# Reading a nanobody interface through its mutants

The starting design is a 122-residue nanobody (VHH) set against a winged helix-turn-helix domain-containing protein from Bacteroidota. Every structure and outcome here is a computational prediction, and none comes from an experiment.

Target sequence: MELEKLKTVASTITVILEEEGIMSLDELRDMVNLPEKDVLLALDWLHGKERVELLPAENIMLVFNLLAEQHFIQNSHM

Starting nanobody: EVQLQASGGGFVQPGGSLRLSCAASGSISSLRAVGWFRQAPGKEREFVSAIGLSSSSSSYYADSVKGRFTISRDNSKNTVYLQMNSLRAEDTATYYCAPASIGVVGTVDDYWGQGTQVTVSS

Numbering is sequential along each chain and follows no antibody scheme.

In CDR1, R32 hydrogen-bonds to the backbone of target E18 and E19, while A33 rests on target I22. CDR2 residue S54 bonds to the backbone of target E20, and CDR3 residue S101 lies against target F64. The framework also takes part. Its F37 and F47 meet target L55, and its Y60 covers target I22, M23 and E27, hydrogen-bonding to the last. Binder D63 sits close to the like charge of target E58.

All replacements are in the nanobody. Each mutant is made from, and compared with, the best design so far.

## P to N at position 99, A to S at position 100, I to L at position 102

Together, these CDR3 replacements are predicted to be harmful. Beforehand, P99 has no steady contact, A100 grazes target I22 and L55, and I102 grazes target E53. The mutant cannot be placed reliably on the target. Losing a rigid proline might loosen the loop, but the three effects cannot be separated.

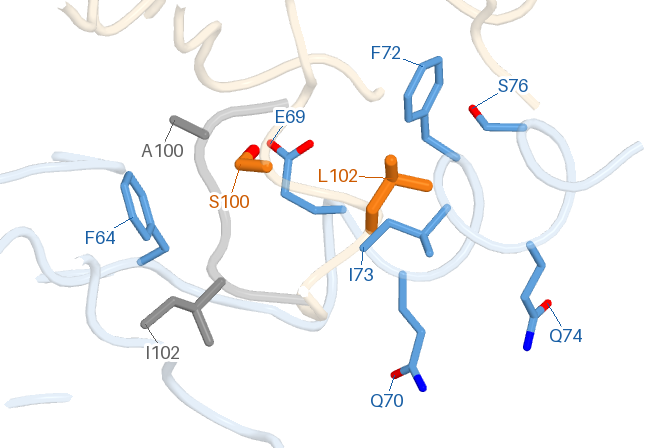
The replacements A to S at position 100 and I to L at position 102 are overlaid on the earlier pose near target F64, E69 and I73, with old side chains gray, new ones orange and target residues blue. Only one of the repeated predictions is pictured each time, with dashes for its possible hydrogen bonds; the discussion ignores those that don't recur across predictions.

## G to F at position 52

This CDR2 mutant underperforms in silico. G52 only brushes target I22, and with phenylalanine the binding pose becomes uncertain. The site may lack room for a ring, or the loop may need glycine's backbone freedom.

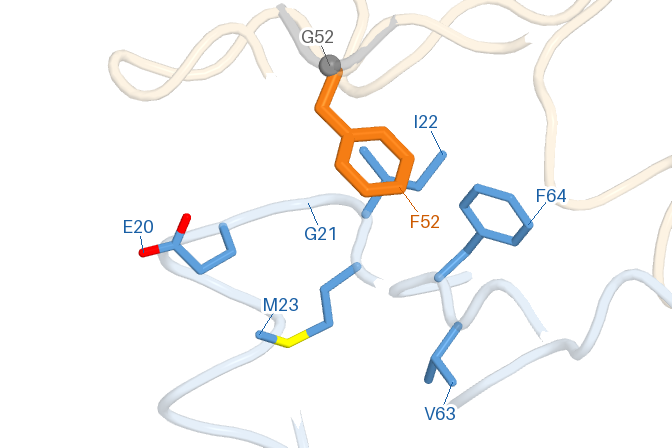
The replacement G to F at position 52 is overlaid on the earlier pose near target G21, I22 and M23.

## S to A at position 101

The replacement is predicted to be harmless, though it brings no clear gain and is not kept. Serine lies against target F64, whereas alanine lies against target E69. The hydroxyl appears dispensable at this CDR3 site.

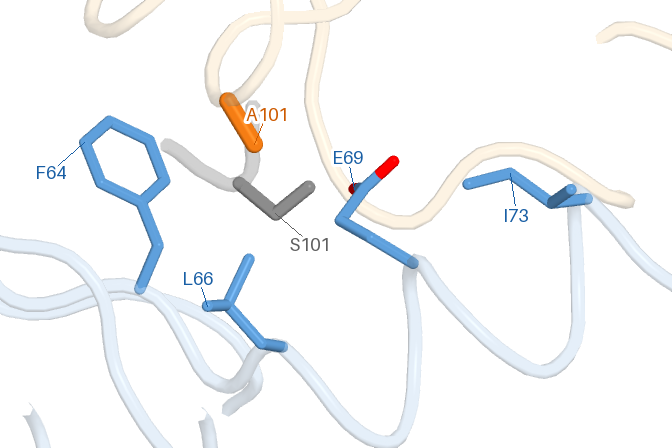
The replacement S to A at position 101 is shown with target F64, L66, E69 and I73.

## V to F at position 104

By the score, this CDR3 mutant is about level, so the starting design stays. V104 has no steady partner, while phenylalanine reaches the hydrophobic target residues I22, L55 and V63. The pose shifts: binder D63 gains a hydrogen bond to the backbone of target E58, but binder S101 leaves target F64. The gains and the loss may cancel.

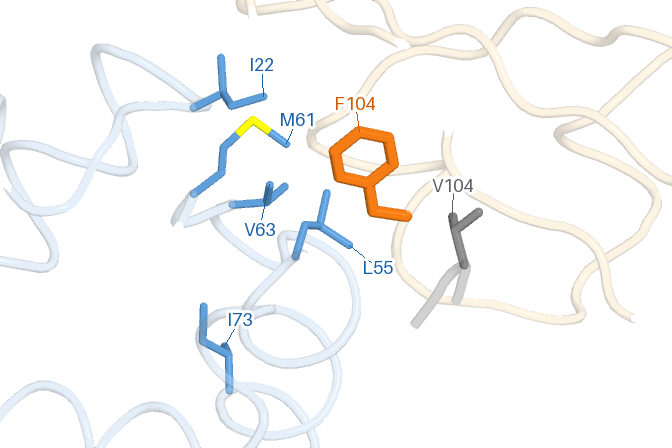
The replacement V to F at position 104 is shown with target I22, L55 and V63.

## S to G at position 56, A to G at position 100, S to G at position 101

The triple mutant is inferior by the score. Originally, CDR2 residue S56 skims target E20, A100 skims target I22 and L55, and S101 contacts target F64. With the glycines, no dependable pose emerges. Glycine removes contact surface and adds flexibility, and either could matter here.

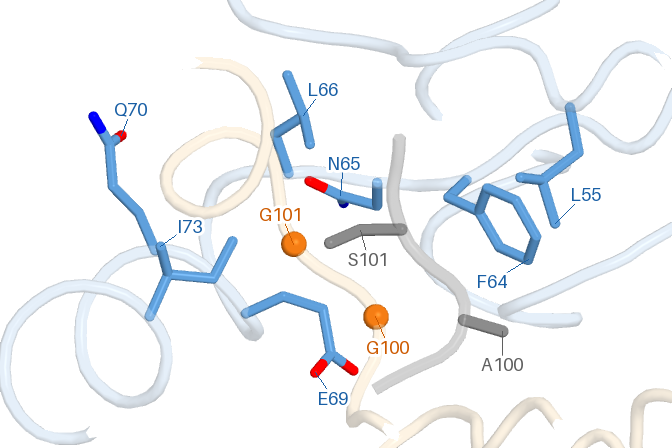
The replacements A to G at position 100 and S to G at position 101 are overlaid on the earlier pose near target L55, F64 and E69.

## S to G at position 30, S to R at position 58

This pair outperforms the starting design in silico. Neither serine has a steady contact. In CDR2, the new R58 forms salt bridges with target E20 and E27 and lies along target M23, while G30 in CDR1 just reaches target A68 and E69. The pose shifts, giving binder A33 a backbone hydrogen bond to target E69 and bringing binder P99 and I102 onto target I73.

A long cationic side chain suits two neighboring carboxylates, so arginine is a plausible contributor, although this mutant does not isolate it. Both replacements are carried forward.

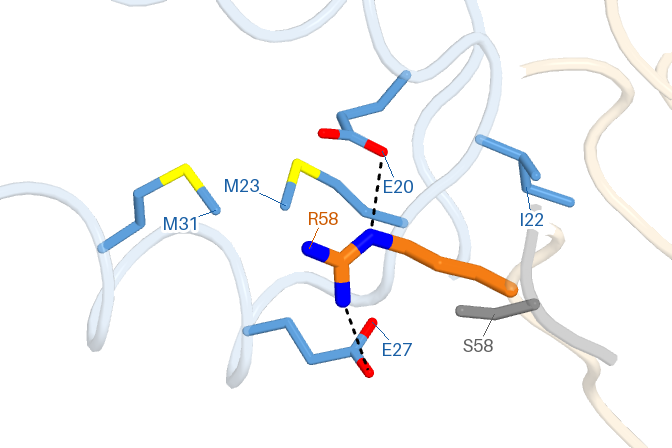
The replacement S to R at position 58 is shown with target E20, M23 and E27.

## S to K at position 56, S to G at position 57

These CDR2 replacements are predicted to be harmful. In the best design so far, S56 hydrogen-bonds to target E20 and S57 has no steady partner. The mutant has no well-defined placement. Lysine might seem a natural match for glutamate, but it may be too long to substitute for serine's close bond.

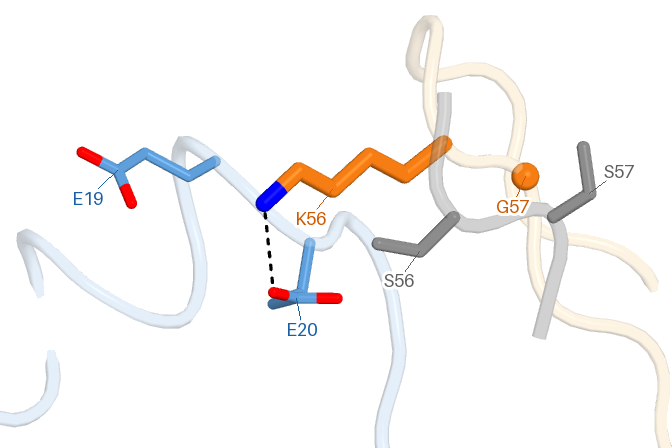
The replacements S to K at position 56 and S to G at position 57 are shown near target E19 and E20.

## A to R at position 33, S to Y at position 54

The mutant underperforms by a wide margin in silico. A33 had rested on target I22 and bonded through its backbone to target E69, and S54 had hydrogen-bonded to target E20. No convincing pose remains. Two small interface residues become bulky at once, so crowding at either site is a reasonable inference.

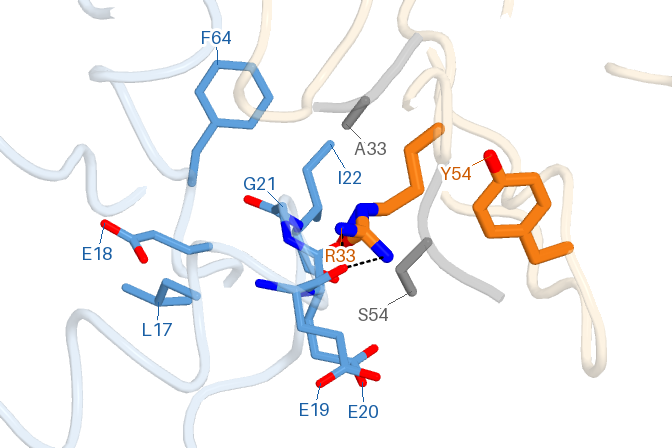
The replacements A to R at position 33 and S to Y at position 54 are shown near target E20, G21 and I22.

## S to H at position 56, Y to H at position 111

The double histidine mutant is inferior by the score. H56 keeps serine's hydrogen bond to target E20. In CDR3, Y111 had touched target I73 and H77, whereas H111 bonds to H77 and leaves I73. Binder I102 also loses target I73, and binder E46 approaches the like charge of target E58. Reduced hydrophobic cover and added repulsion may outweigh the new bond.

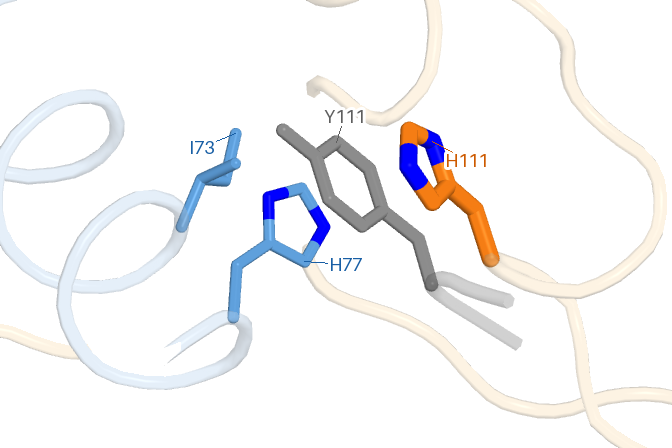
The replacement Y to H at position 111 is shown with target I73 and H77.

## S to R at position 54

Arginine here is predicted to be harmful. It trades serine's hydrogen bond to target E20 for a salt bridge with target E18 and a bond to that residue's backbone. The pose shifts, and binder R32 loses its hydrogen bonds to target E18 and E69. The new arginine seems to displace an existing one, showing how a salt bridge can carry a cost elsewhere.

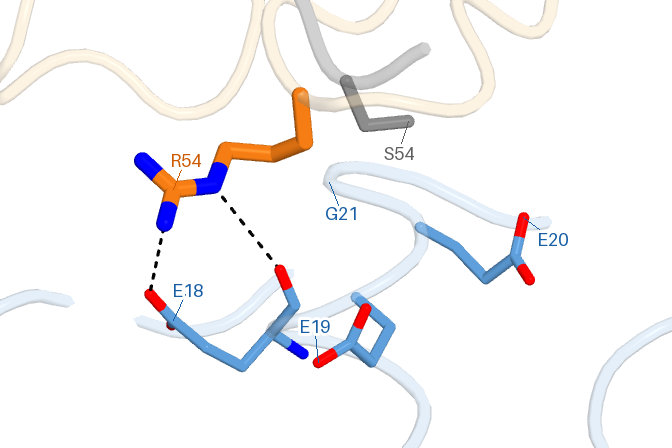
The replacement S to R at position 54 is shown with target E18, E20 and G21.

## R to P at position 58, A to G at position 100, V to L at position 104

By the score, this mutant is far inferior. It replaces the arginine bridging target E20 and E27, the alanine on target F64, and the valine on target E53 and L55. Its position on the target is unresolved. Proline cannot form salt bridges and constrains the backbone, but the CDR3 replacements may share the blame.

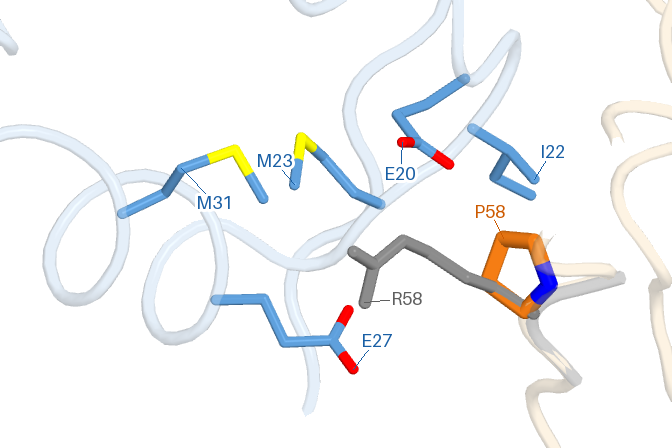
The replacement R to P at position 58 is overlaid on the earlier pose near target E20, M23 and E27.

## R to E at position 58

Reversing this charge is predicted to be very harmful. A carboxylate replaces the group that paired with target E20 and E27, and no trustworthy pose is found. Lost attraction and new repulsion are the likely causes. As a single replacement, it shows directly that position 58 matters to the prediction.

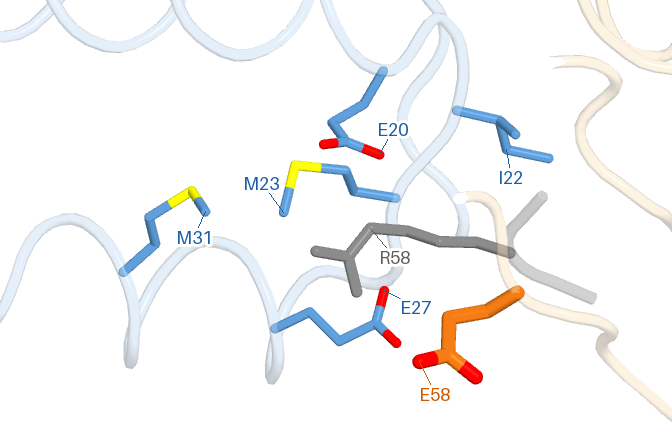
The replacement R to E at position 58 is shown with target E20, M23 and E27.

## R to K at position 32, S to G at position 57, S to A at position 101

This combination is superior by the score. K32 keeps arginine's bond to the backbone of target E18 and its contact with target G21, but releases target A68 and E69. Position 57 still has no steady partner. A101 extends serine's contact with target F64 to L66 and E69, and the backbones of binder A100 and A101 both hydrogen-bond to target E69. Binder A33 loses its bond to that glutamate, and binder R58 leaves target M23.

CDR3 appears to take over target E69 from CDR1. Alanine 101 alone was neutral in the starting design, so any benefit from it probably depends on context. All three replacements are kept.

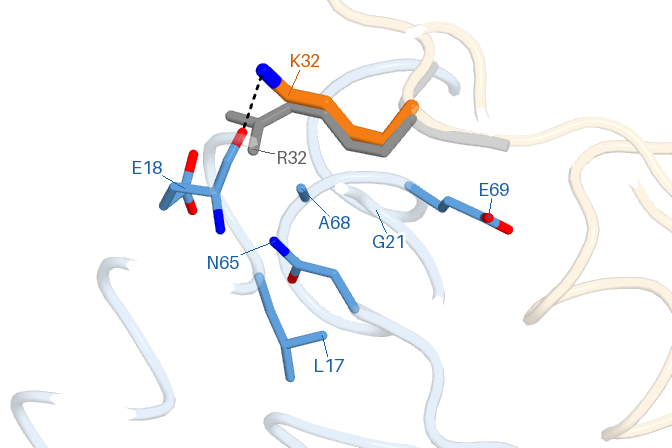
The replacement R to K at position 32 is shown with target E18, G21, A68 and E69.

## S to P at position 55, S to K at position 56

In silico, this CDR2 mutant underperforms badly. Position 55 has no steady contact before or after, while K56 merely grazes target E20, to which serine had bonded. Farther away, binder A101 loses target F64 and L66. Both mutants carrying K56 fare poorly, although here proline may also distort the loop.

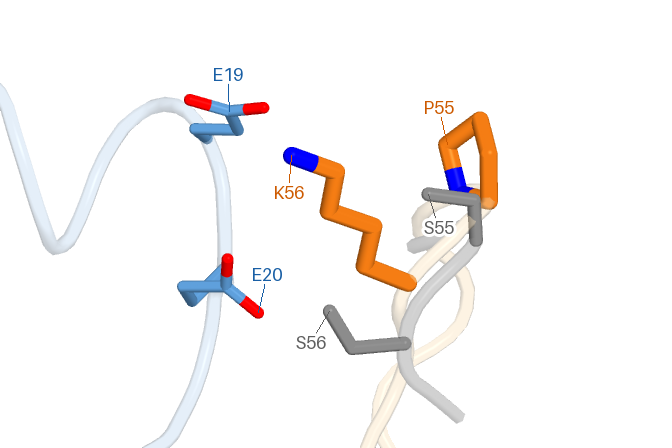
The replacements S to P at position 55 and S to K at position 56 are shown near target E19 and E20.

## I to P at position 28, R to F at position 58

A strongly harmful effect is predicted for this pair. In CDR1, proline loses isoleucine's light touch on target F72. F58 still lies against target E27 but cannot form arginine's salt bridge, and binder A100 and I102 lose their backbone bonds to target E69. The result fits a preference for positive charge over mere bulk at position 58, though proline's share is unknown.

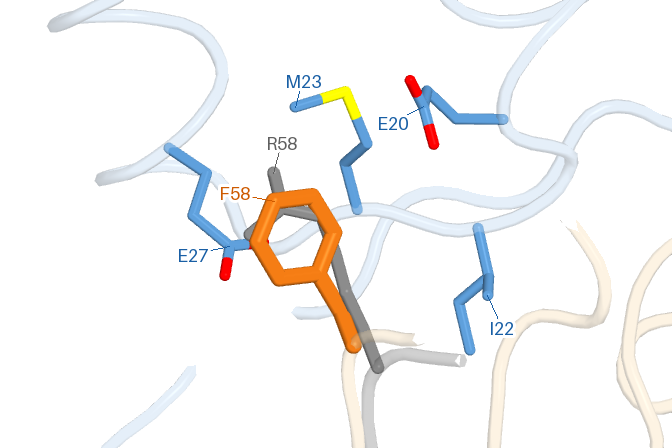
The replacement R to F at position 58 is shown with target E20, M23 and E27.

## A to Y at position 100, G to E at position 106, T to D at position 107

This CDR3 mutant is markedly inferior by the score. A100 had fitted against target F64 and bonded to target E69, whereas tyrosine only skims that area. Positions 106 and 107 make no steady contact in either form. The pose shifts, and binder A101 and I102 also lose their backbone bonds to target E69. The ring may be too large, and the added acids may be unwelcome near an acidic target.

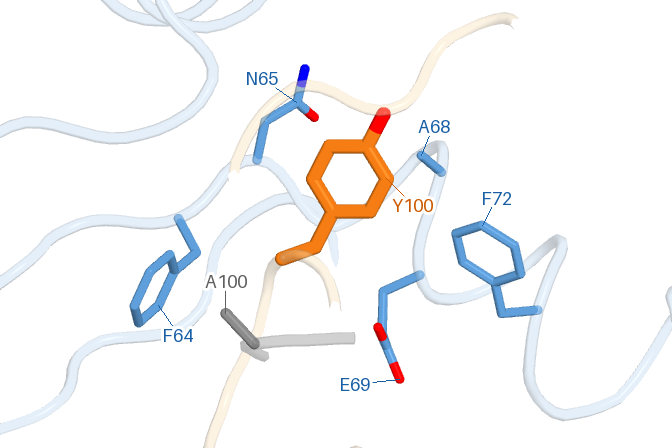
The replacement A to Y at position 100 is shown with target F64, N65, A68 and E69.

## V to M at position 34

This CDR1 replacement is predicted to be helpful and is carried forward. Neither valine nor methionine has a steady target contact. Elsewhere, binder V2 gains a backbone-to-backbone hydrogen bond with target S76, binder L4 meets target M78, and binder I28 settles on target F72. The effect seems indirect, perhaps arising from altered packing within the nanobody.

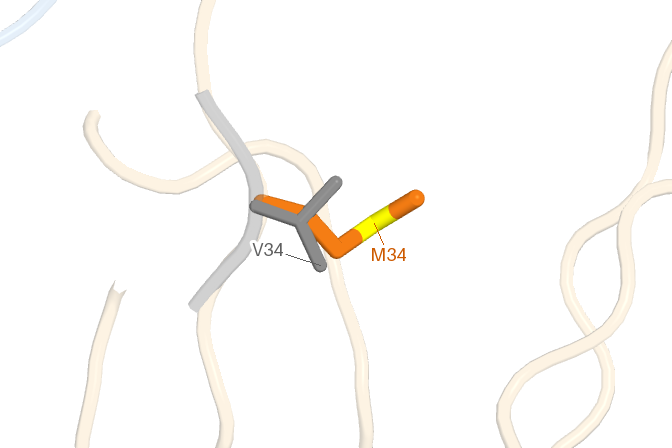
The replacement V to M at position 34 is shown, with no target residue close enough to draw.

## V to I at position 104

The mutant underperforms in silico, so valine stays. Both side chains contact target E53, L55 and F64. However, binder K32 loses its bond to the backbone of target E18, and binder P99 leaves target M78. The local contacts do not explain the result, though the extra carbon may nudge the rest of the interface.

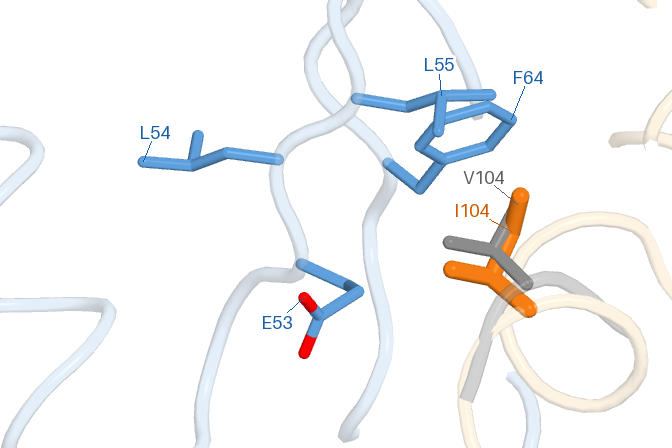
The replacement V to I at position 104 is shown with target E53, L55 and F64.

## I to N at position 102

Asparagine here is predicted to be severely harmful. I102 had covered target I73 and bonded through its backbone to target E69, while N102 holds no steady contact. The pose shifts, and binder V2 and L4 lose target S76 and M78. A polar amide is a poor partner for isoleucine, and losing that hydrophobic contact plausibly unseats the loop.

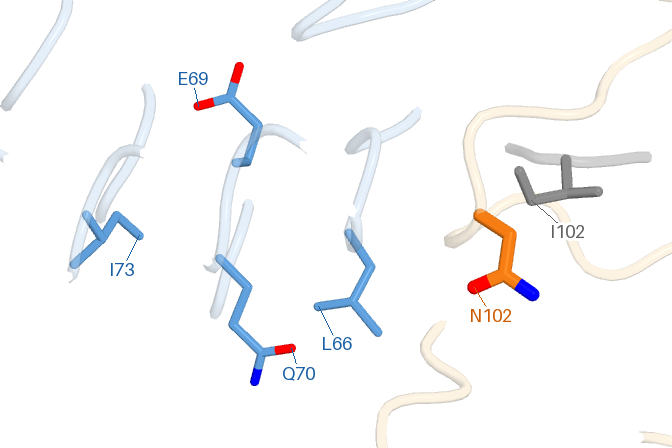
The replacement I to N at position 102 is shown with target L66, E69, Q70 and I73.

## The overall best design and what the target wants

The best design carries six replacements: S to G at position 30, R to K at position 32, V to M at position 34, S to G at position 57, S to R at position 58 and S to A at position 101. It far outperforms the start in silico, and its interface is predicted with moderate confidence.

Final nanobody: EVQLQASGGGFVQPGGSLRLSCAASGSISGLKAMGWFRQAPGKEREFVSAIGLSSSGRSYYADSVKGRFTISRDNSKNTVYLQMNSLRAEDTATYYCAPAAIGVVGTVDDYWGQGTQVTVSS

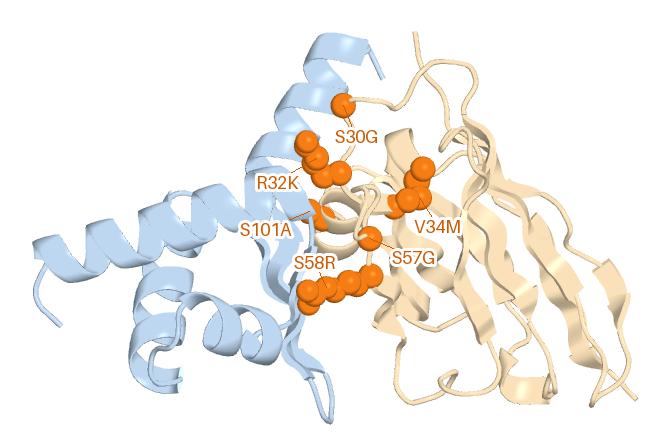
The whole final complex shows the target in pale blue and the binder in pale orange, with side chains that differ from the start as orange spheres.

Along the target's acidic stretch from E18 to E27, the predictions favor carefully placed polar partners. Binder R58 supplies a positive charge for target E27, binder S54 and S56 offer small hydroxyls to target E20, and binder K32 bonds to the backbone of target E18. Binder A33, F47 and Y60 cover the nearby hydrophobic surface of target I22, M23, L55 and L62.

In CDR3, the predictions favor compact nonpolar side chains. Alanines 100 and 101 sit on target F64, I102 covers target I73, and the backbone of all three bonds to target E69. Valine suits position 104, beside target L55 and F64. Away from the contact surface, methionine is favored at position 34.

Single replacements argue against an acid at binder position 58, a polar amide at 102, a large ring at 52, arginine at 54 and isoleucine at 104. Combined replacements suggest, less firmly, avoiding bulk at 33 and 100, lysine at 56 and new prolines in CDR1 or CDR2. Above all, the predictions favor side chains that fit their own site while preserving the hydrogen bonds around them.